A nanobody against a Roseibium NIPSNAP family protein

A lone aspartate stood out at this site on a NIPSNAP family protein from Roseibium: it was the only acidic residue on a surface built from helices, loops and neighbouring strands. All the structures and effects below came from computational models, and none was checked by experiment.

Target sequence: MLYDHRTYTCRPGTIKKHLKLYGEHGYDVQRKHLGQPVVYGAVESGNVNSYVHIWVYKDAADRAQRRAALGADPAWQAYLTKSADAAFLVSQVNQLMLPTAFFDPSET

Starting nanobody: EVQLVESGGGLVQTGDSLRLSCAASGSTDNIFLMAWFRQAPGKQRELVARVLDDGDIKYADFAKVRFTISRDTAKQTVYLQMSSLRPEDTAVYYCAVIREDNWYWGQGTQVTVSS

Predicted complex (target, then binder):
């Protein structure tokens, strides 16, 4: 298993507008290609202009294939255009993670 | 990773023209769009113009008449031709791209327009 932990930061005062835009135009098509995210949440304390979403893949080849299919989808391209035009996002950071030997994700 | 290098900024007079350039290098496959943003002191970063990989262009309202964005796909370079510059155009201008659903940013180039 391969996890993709993503932290996106919005311009102050815009995160609710951004998440509305994403929820209306991006979430369904992203889920269609990437599957159900492990976590999708807005930061409640600390940098409250940010949100975190975590995706899971079989391996790096699976991640590459599903992300390529997402990138080719006209609905996703339309969302990226709307996001660019709105200019709410100011940074996007990701970390690829492997599960530890002692962690069983089926026990949560 | 994709790297972005801006050039062409500087100090100019009201009414002058400038041409900004941004070259993308490194991992330049799957660039969906290239864009220019600007940030004036004490203000939020704002879109100036963007161009999609199919050539579709959008301008901010303040840029529609005076600015022209263009893209050289062979060089993976985006340009911003700015004409009839005004003091309110004074800002740091940032090149940005979306590649594989991520934003990548250059360090910016300063444009200063004196009266």
């Amino acid at each position: 298993m391969l996890y993709d932990h993503r932290t996106y930061t919005c311009r102050p005062g815009t995160i609710k507008k951004h998440l509305k835009l994403y929820g209306e135009h991006g979430y369904d098509v992203q889920r269609k290609h990437l599957g159900q995210p492990v976590v999708y949440g807005a930061v409640e304390s600390g940098n409250v202009n940010s949100y975190v979403h975590i995706w899971v893949y079989k391996d790096a080849a699976d991640r590459a294939q599903r992300r390529a299919a997402l990138g080719a989808d006209p609905a996703w391209q339309a969302y990226l255009t709307k996001s660019a035009d709105a200019a709410f996002l100011v940074s996007q950071v990701n970390q690829l993670m492997l599960p530890t030997a002692f962690f069983d994700p089926s026990e949560t | 990773e994709v790297q972005l290098v801006e050039s062409g900024g500087g100090l100019v007079q009201t009414g002058d023209s400038l041409r900004l350039s941004c070259a993308a290098s490194g991992s330049t496959d799957n660039i969906f769009l290239m864009a220019w943003f600007r940030q004036a002191p004490g203000k939020q970063r704002e879109l100036v113009a963007r161009v999609l990989d199919d050539g579709d262009i959008k301008y901010a309202d303040f840029a529609k008449v005076r600015f022209t964005i263009s893209r050289d796909t062979a060089k993976q370079t985006v340009y911003l031709q700015m004409s009839s510059l005004r003091p309110e155009d004074t800002a740091v201008y940032y090149c940005a791209v979306i590649r594989e659903d991520n934003w990548y940013w250059g360090q910016g180039t300063q444009v200063t327009v004196s009266s």

Numbering runs sequentially along each chain, without an antibody scheme. Each step made replacements in the parent, the best binder up to that point.

The first step was L52Q+D101S. In CDR2, L52 grazed target T81. In CDR3, D101 formed a salt bridge with target R67, lay against W76 and L80, and made a backbone hydrogen bond to Q92. Relative to the parent, predicted affinity was lowered. The variant could not be placed reliably, so its new contacts were unknown.

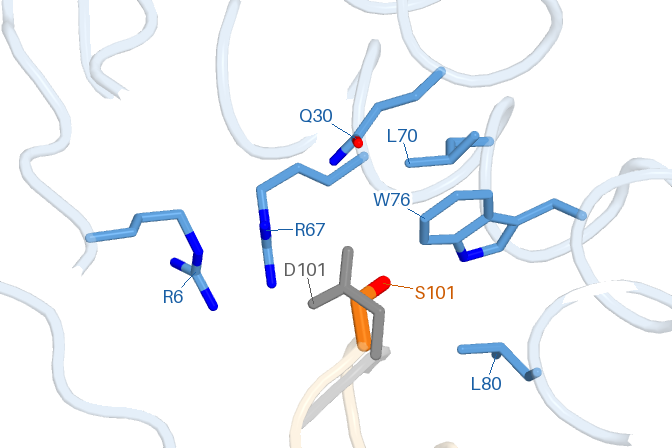
D101S overlaid on the parent's pose near target R67, W76 and L80, with the old side chain gray, the new one orange and target residues blue. Each close-up shows one of several predicted models, with close polar atoms joined by dashes; the description keeps to bonds found in a majority of the models.

F32Y+R50S changed a CDR1 ring resting on target Q77, L80 and T81, and a CDR2 arginine paired with the aspartate, target D85. Modelling suggested poorer binding, with no dependable pose. Serine cannot keep that salt bridge, though the tyrosine hydroxyl may also have mattered.

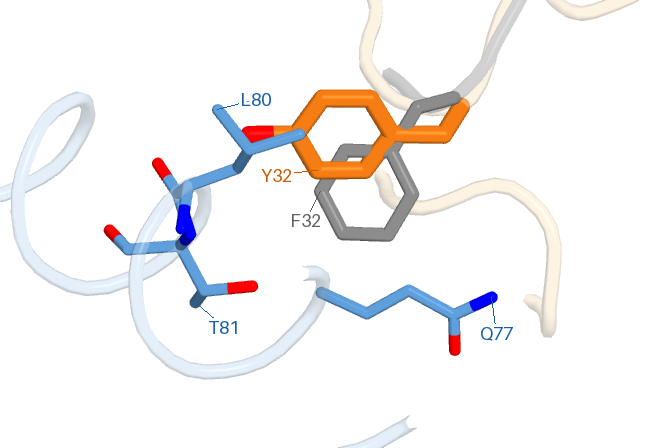
F32Y on the parent's pose, beside target Q77, L80 and T81.

D29S+L52Q+E100D+D101S extended the first pair to D29, a CDR1 residue without lasting contact, and E100, a CDR3 residue with a backbone hydrogen bond to target R67. This variant showed poorer predicted binding. With no settled pose, the four effects could not be separated.

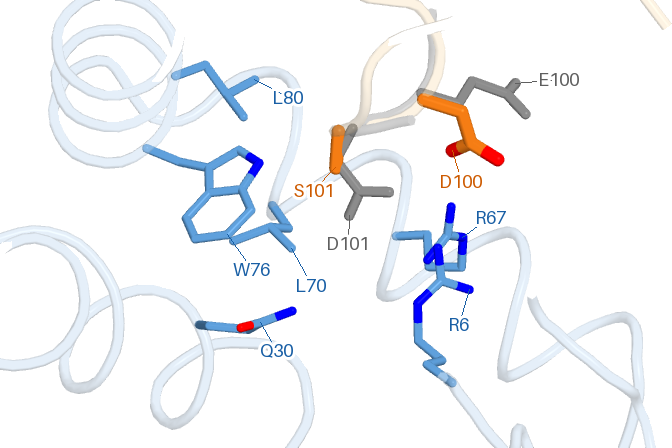
D101S and E100D on the parent's pose, near target R67, W76 and L80.

L52Q alone put an amide where leucine had brushed target T81. The modelled interface was likely worse than the parent's. No trustworthy pose emerged, and so light a contact did not explain the loss.

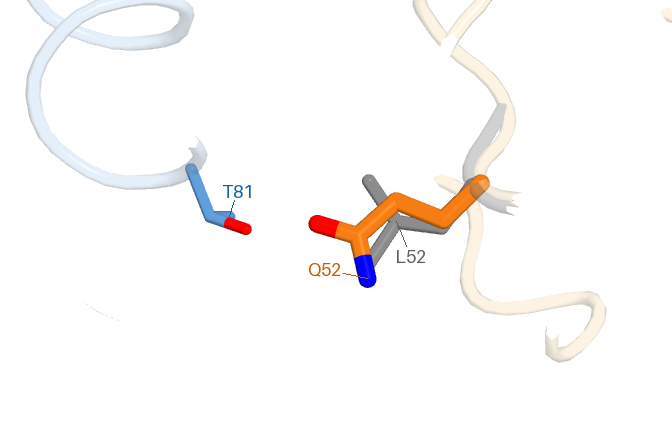
L52Q on the parent's pose, beside target T81.

I98F+N102Q enlarged two CDR3 residues: I98 sat against target L80, and N102 hydrogen-bonded to target R6. My reading of the prediction was that binding weakened. The placement was uncertain, but either side chain may have outgrown its space.

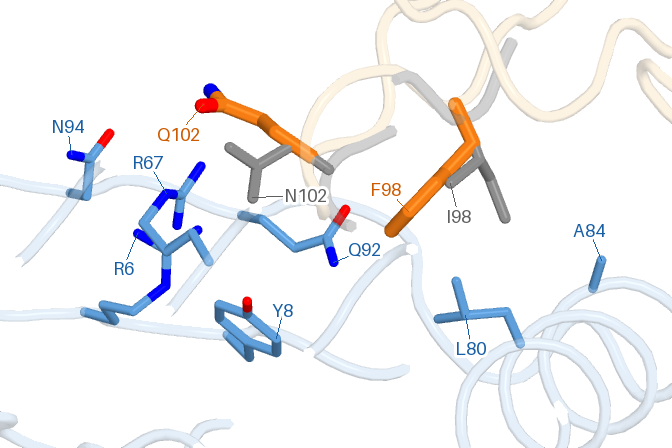
I98F and N102Q with target R6, L80 and Q92.

F32Y+R50V returned to the ring on target Q77, L80 and T81 and the bridge to target D85. The pair was predicted to make the nanobody bind worse, again without a clear pose. Valine, like serine, offers aspartate no countercharge, but the accompanying tyrosine left the cause ambiguous.

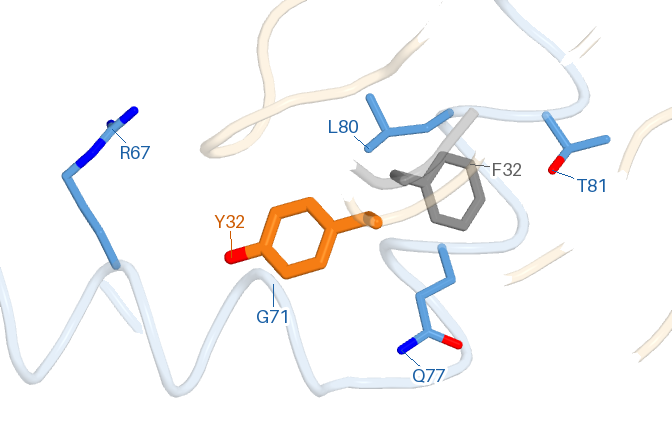
F32Y with target Q77, L80 and T81.

Next came R50K+L52Y+E100R+D101P. The CDR2 pair had met target D85 and T81, and both CDR3 acids had engaged target R67. Computed affinity fell, and no binding mode was established. Lysine kept the charge at 50, but an arginine near target R67 could have been repelled, and proline could have distorted the loop.

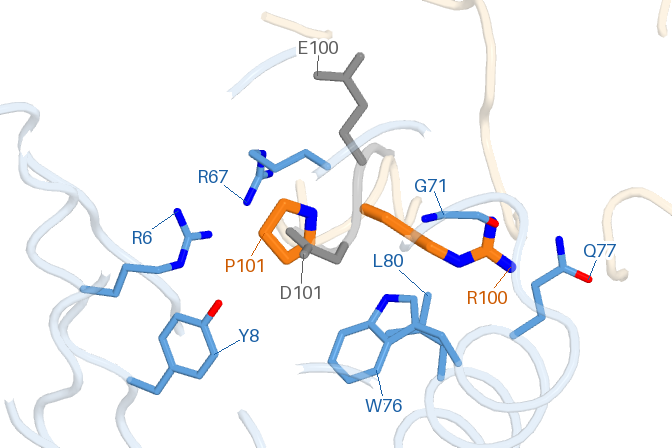
D101P and E100R on the parent's pose, near target R6, R67 and W76.

F32Y+L33E+R50N+K58N altered the CDR1 ring, its neighbour L33, which skimmed target A84, and both CDR2 partners of target D85. The calculation pointed to poorer binding and gave no firm pose. Removing two positive charges while adding an acid probably suited the aspartate badly. The starting design was still the parent.

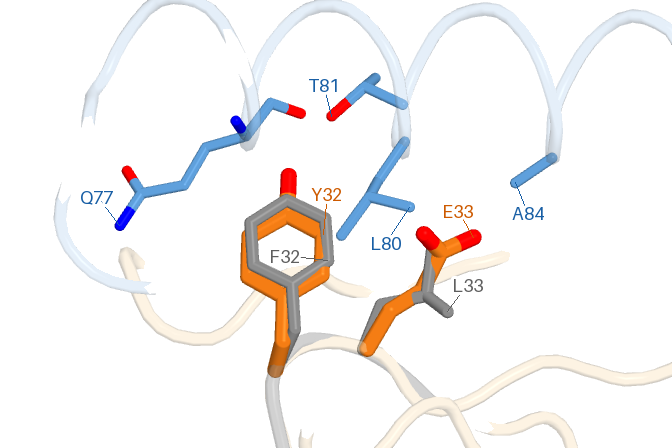
F32Y and L33E on the parent's pose, with target Q77, L80, T81 and A84.

D53S+E100D removed a CDR2 acid that had no stable contact and shortened the residue with a backbone bond to target R67. The variant showed far better predicted binding and became the parent. S53 stayed out of contact, while D100 leaned on target R67 and made a backbone hydrogen bond to target W76. Framework R45 now packed against target V90 and bonded to its backbone, and D101 switched a backbone bond from target Q92 to R6. The shorter acid may have let the binder reseat, though neither replacement was tested alone.

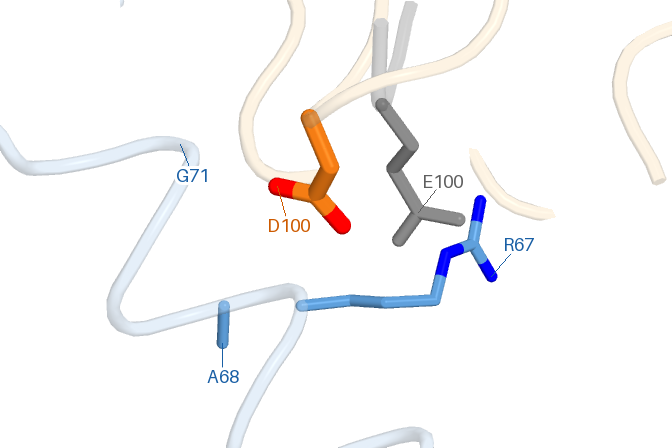
E100D with target R67, A68 and G71.

R50S+D100L replaced the arginine bridging to target D85 and the new aspartate beside target R67 and W76. The computed interface was far worse than the parent's, with no reliable pose. A lost ion pair and a greasy side chain beside a charged one were both plausible causes.

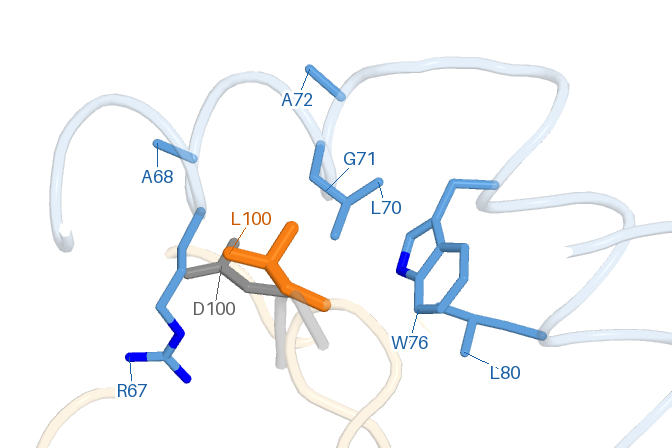
D100L on the parent's pose, near target R67, G71 and W76.

R50D+K58N changed only the two residues salt-bridged to target D85. I took from the prediction that binding weakened greatly. No pose was convincing, but the chemistry suggested a reason: both countercharges were gone, and one acid would face another.

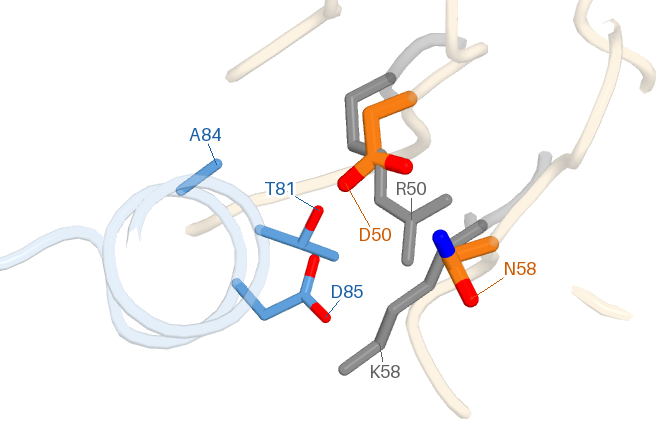
R50D and K58N with target T81, A84 and D85.

L52Q was tried on the current parent, whose leucine still only grazed target T81. It was predicted to make the nanobody bind better, and was carried forward. Glutamine both packed against target T81 and hydrogen-bonded to it, as suits a threonine. Since the same replacement had hurt the starting design, its value apparently depended on D53S+E100D, perhaps through a shift in seating.

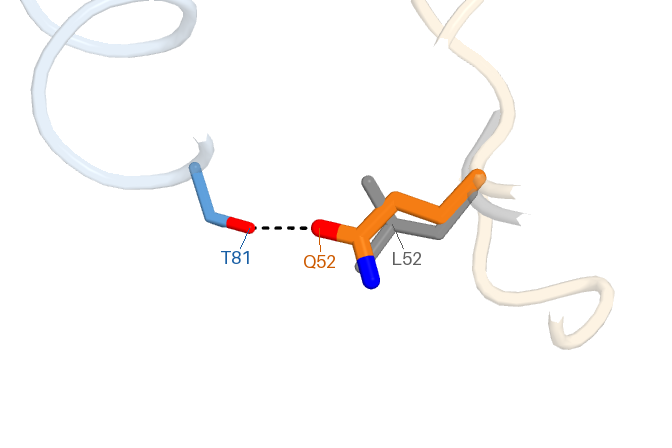
L52Q beside target T81.

F32E exchanged the ring lying on target Q77 and L80 for a carboxylate. Predicted affinity dropped sharply, and the binder found no definite pose. A charge was probably a poor substitute for a flat nonpolar face against leucine.

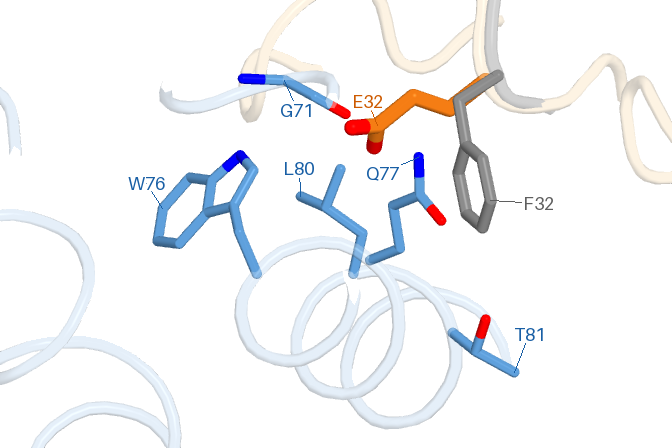
F32E on the parent's pose, near target Q77, L80 and T81.

N102V replaced an amide that by now hydrogen-bonded to target R6, R67 and N94. Modelling suggested much poorer binding. Valine merely rested on target Q92, and although D101 and W103 also gained contacts there, binder R45 let go of target V90. This polar spot seemed to need hydrogen bonds that a hydrocarbon side chain cannot supply.

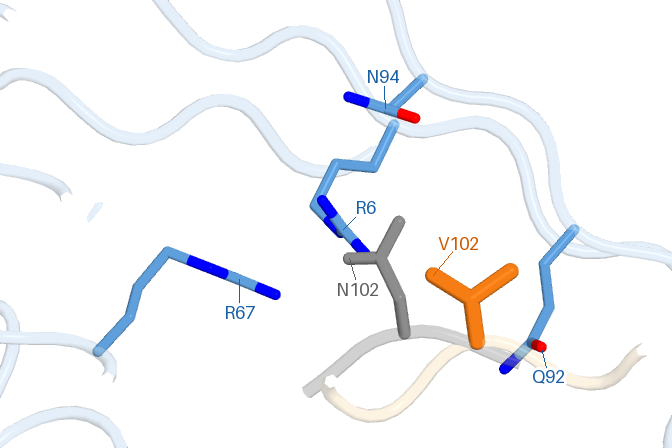
N102V with target R6, R67, Q92 and N94.

Q52L+W103F reverted the glutamine bonded to target T81 and shrank a CDR3 tryptophan that covered target S83, A84 and L89, with a backbone bond to Q92. The variant showed much poorer computed binding. L52 kept the packing without the hydrogen bond. F103 touched target S83, A84 and Q92 but no longer L89, and backbone bonds from D100 and D101 to target W76 and R6 disappeared. Either replacement could have contributed.

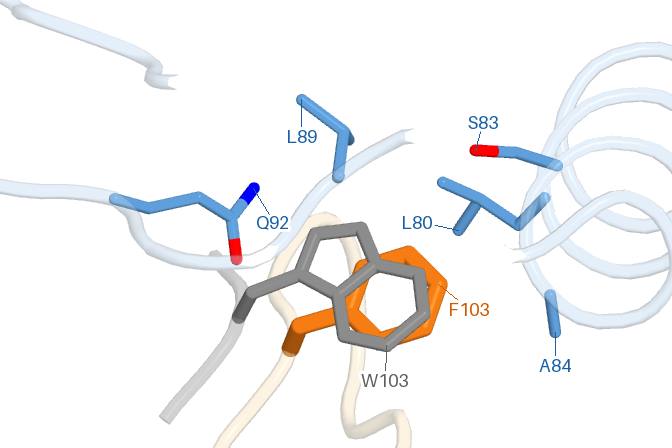
W103F with target S83, A84, L89 and Q92.

F32L+Q52L+D100E+W103Y changed those two positions again, along with the ring on target Q77 and L80 and the aspartate at target R67 and W76. The predicted interface fell far below the parent's. L32 kept the ring's partners, and Y103 reached target L89 while hydrogen-bonding to target S83 and the A84 backbone. However, L52 lacked the bond to target T81, E100 did not pack against target R67, and D101 lost target R6. The new bonds apparently could not offset these scattered losses.

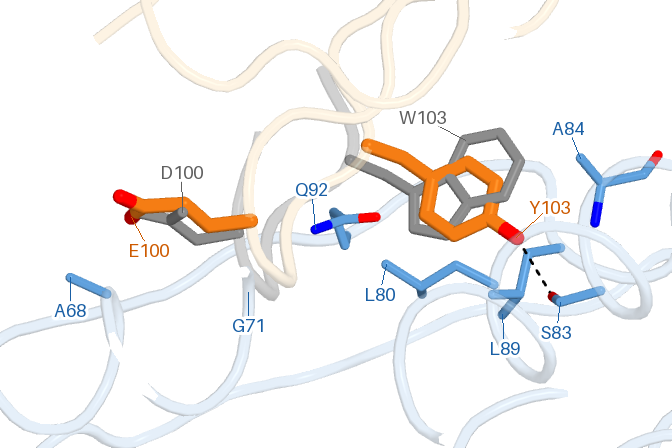
W103Y and D100E with target G71, S83, A84, L89 and Q92.

F32W+I98D+D100I+D101N altered two residues covering target L80 and both acids beside target R67, of which D101 also bridged to target R6. As I read the prediction, binding weakened greatly. There was no secure pose to inspect, but a charge at 98 against leucine was one suspect among several.

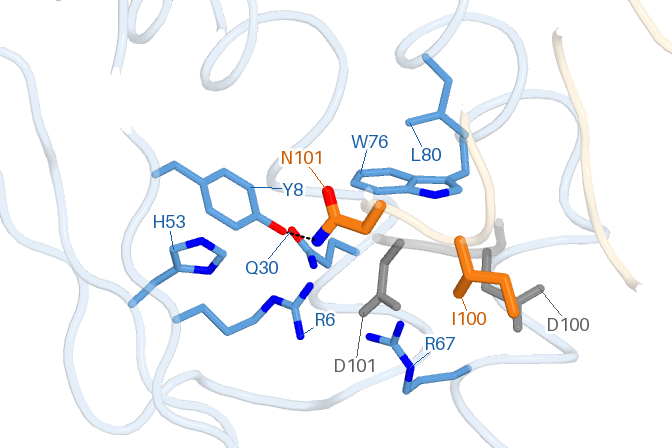
D101N and D100I with target R6, R67, W76 and L80.

In D29S+M34S+R99K+D101S, the two CDR1 residues had no persistent contacts, and R99 in CDR3 lay near target R67, also positive. D101 had salt bridges to target R6 and R67, backbone bonds to R6 and Y8, and packing against R67, L70 and W76. The set was predicted to make the nanobody bind better, and it became the parent. S101 nestled against target W76 and hydrogen-bonded to it, K99 made no lasting contact, and the backbone bond of D100 moved from target W76 to R67. Less repulsion may have helped offset the lost salt bridges. Still, no replacement was isolated, and D101S had appeared earlier in losing combinations.

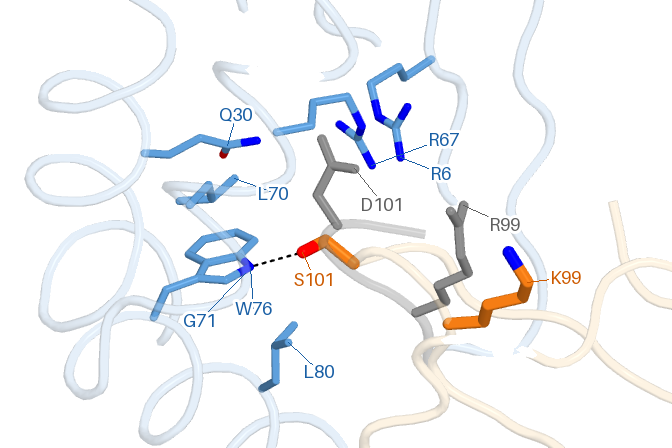
D101S and R99K with target R6, R67, L70 and W76.

R50T+I98V shortened the arginine paired with target D85 and the isoleucine against target L80. Expected affinity was greatly lowered. T50 only brushed target A84, V98 scarcely reached target L80, and binder R45, Q52 and K58 each lost a contact. Both side chains were probably too short, and threonine also lacked the charge.

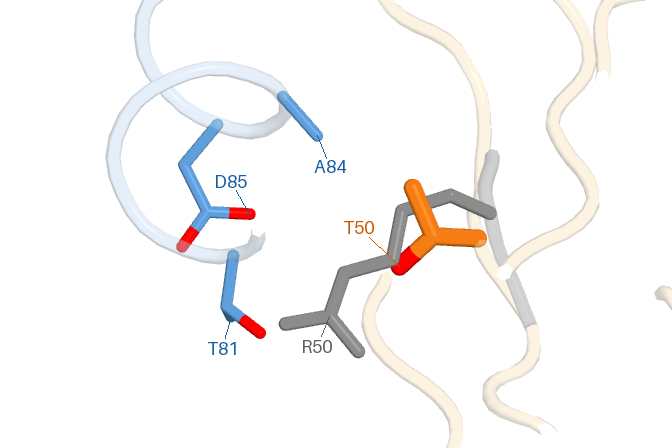
R50T with target T81, A84 and D85.

The best design overall carried D29S+M34S+L52Q+D53S+R99K+E100D+D101S. It was predicted to bind far better than the start, with a confidently modelled interface.

Final nanobody: EVQLVESGGGLVQTGDSLRLSCAASGSTSNIFLSAWFRQAPGKQRELVARVQSDGDIKYADFAKVRFTISRDTAKQTVYLQMSSLRPEDTAVYYCAVIKDSNWYWGQGTQVTVSS

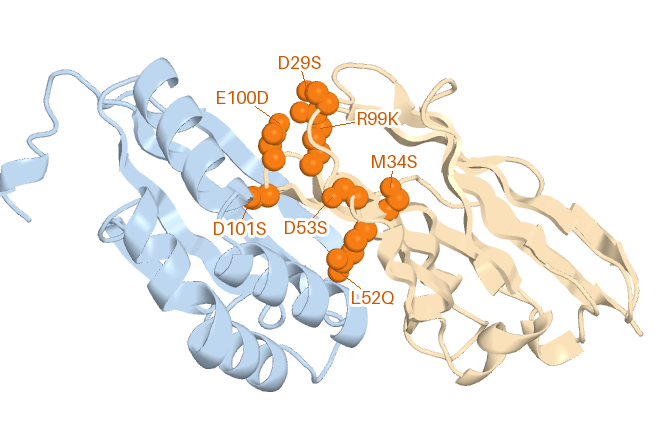
The final complex, with the target pale blue, the binder pale orange and side chains that differ from the start as orange spheres.

The predictions favored long positive side chains at binder positions 50 and 58 to meet target D85, and nonpolar bulk from F32 and I98 over target L80. They favored tryptophan at 103 across target A84, L89 and Q92, and asparagine at 102 to hydrogen-bond with target R6 and R67. Of these positions, only 32 and 102 were changed singly. Glutamine at 52 suited target T81 once S53 and D100 were present, and serine at 101 fitted against target W76 in the company of K99, S29 and S34. Framework F37, Q44, R45 and W105 completed the interface around target R11, A87, L89 and V90.

The models argued against stripping positive charge from around target D85, placing acids against target L80, putting valine at binder position 102, and combinations that shrank I98 or W103.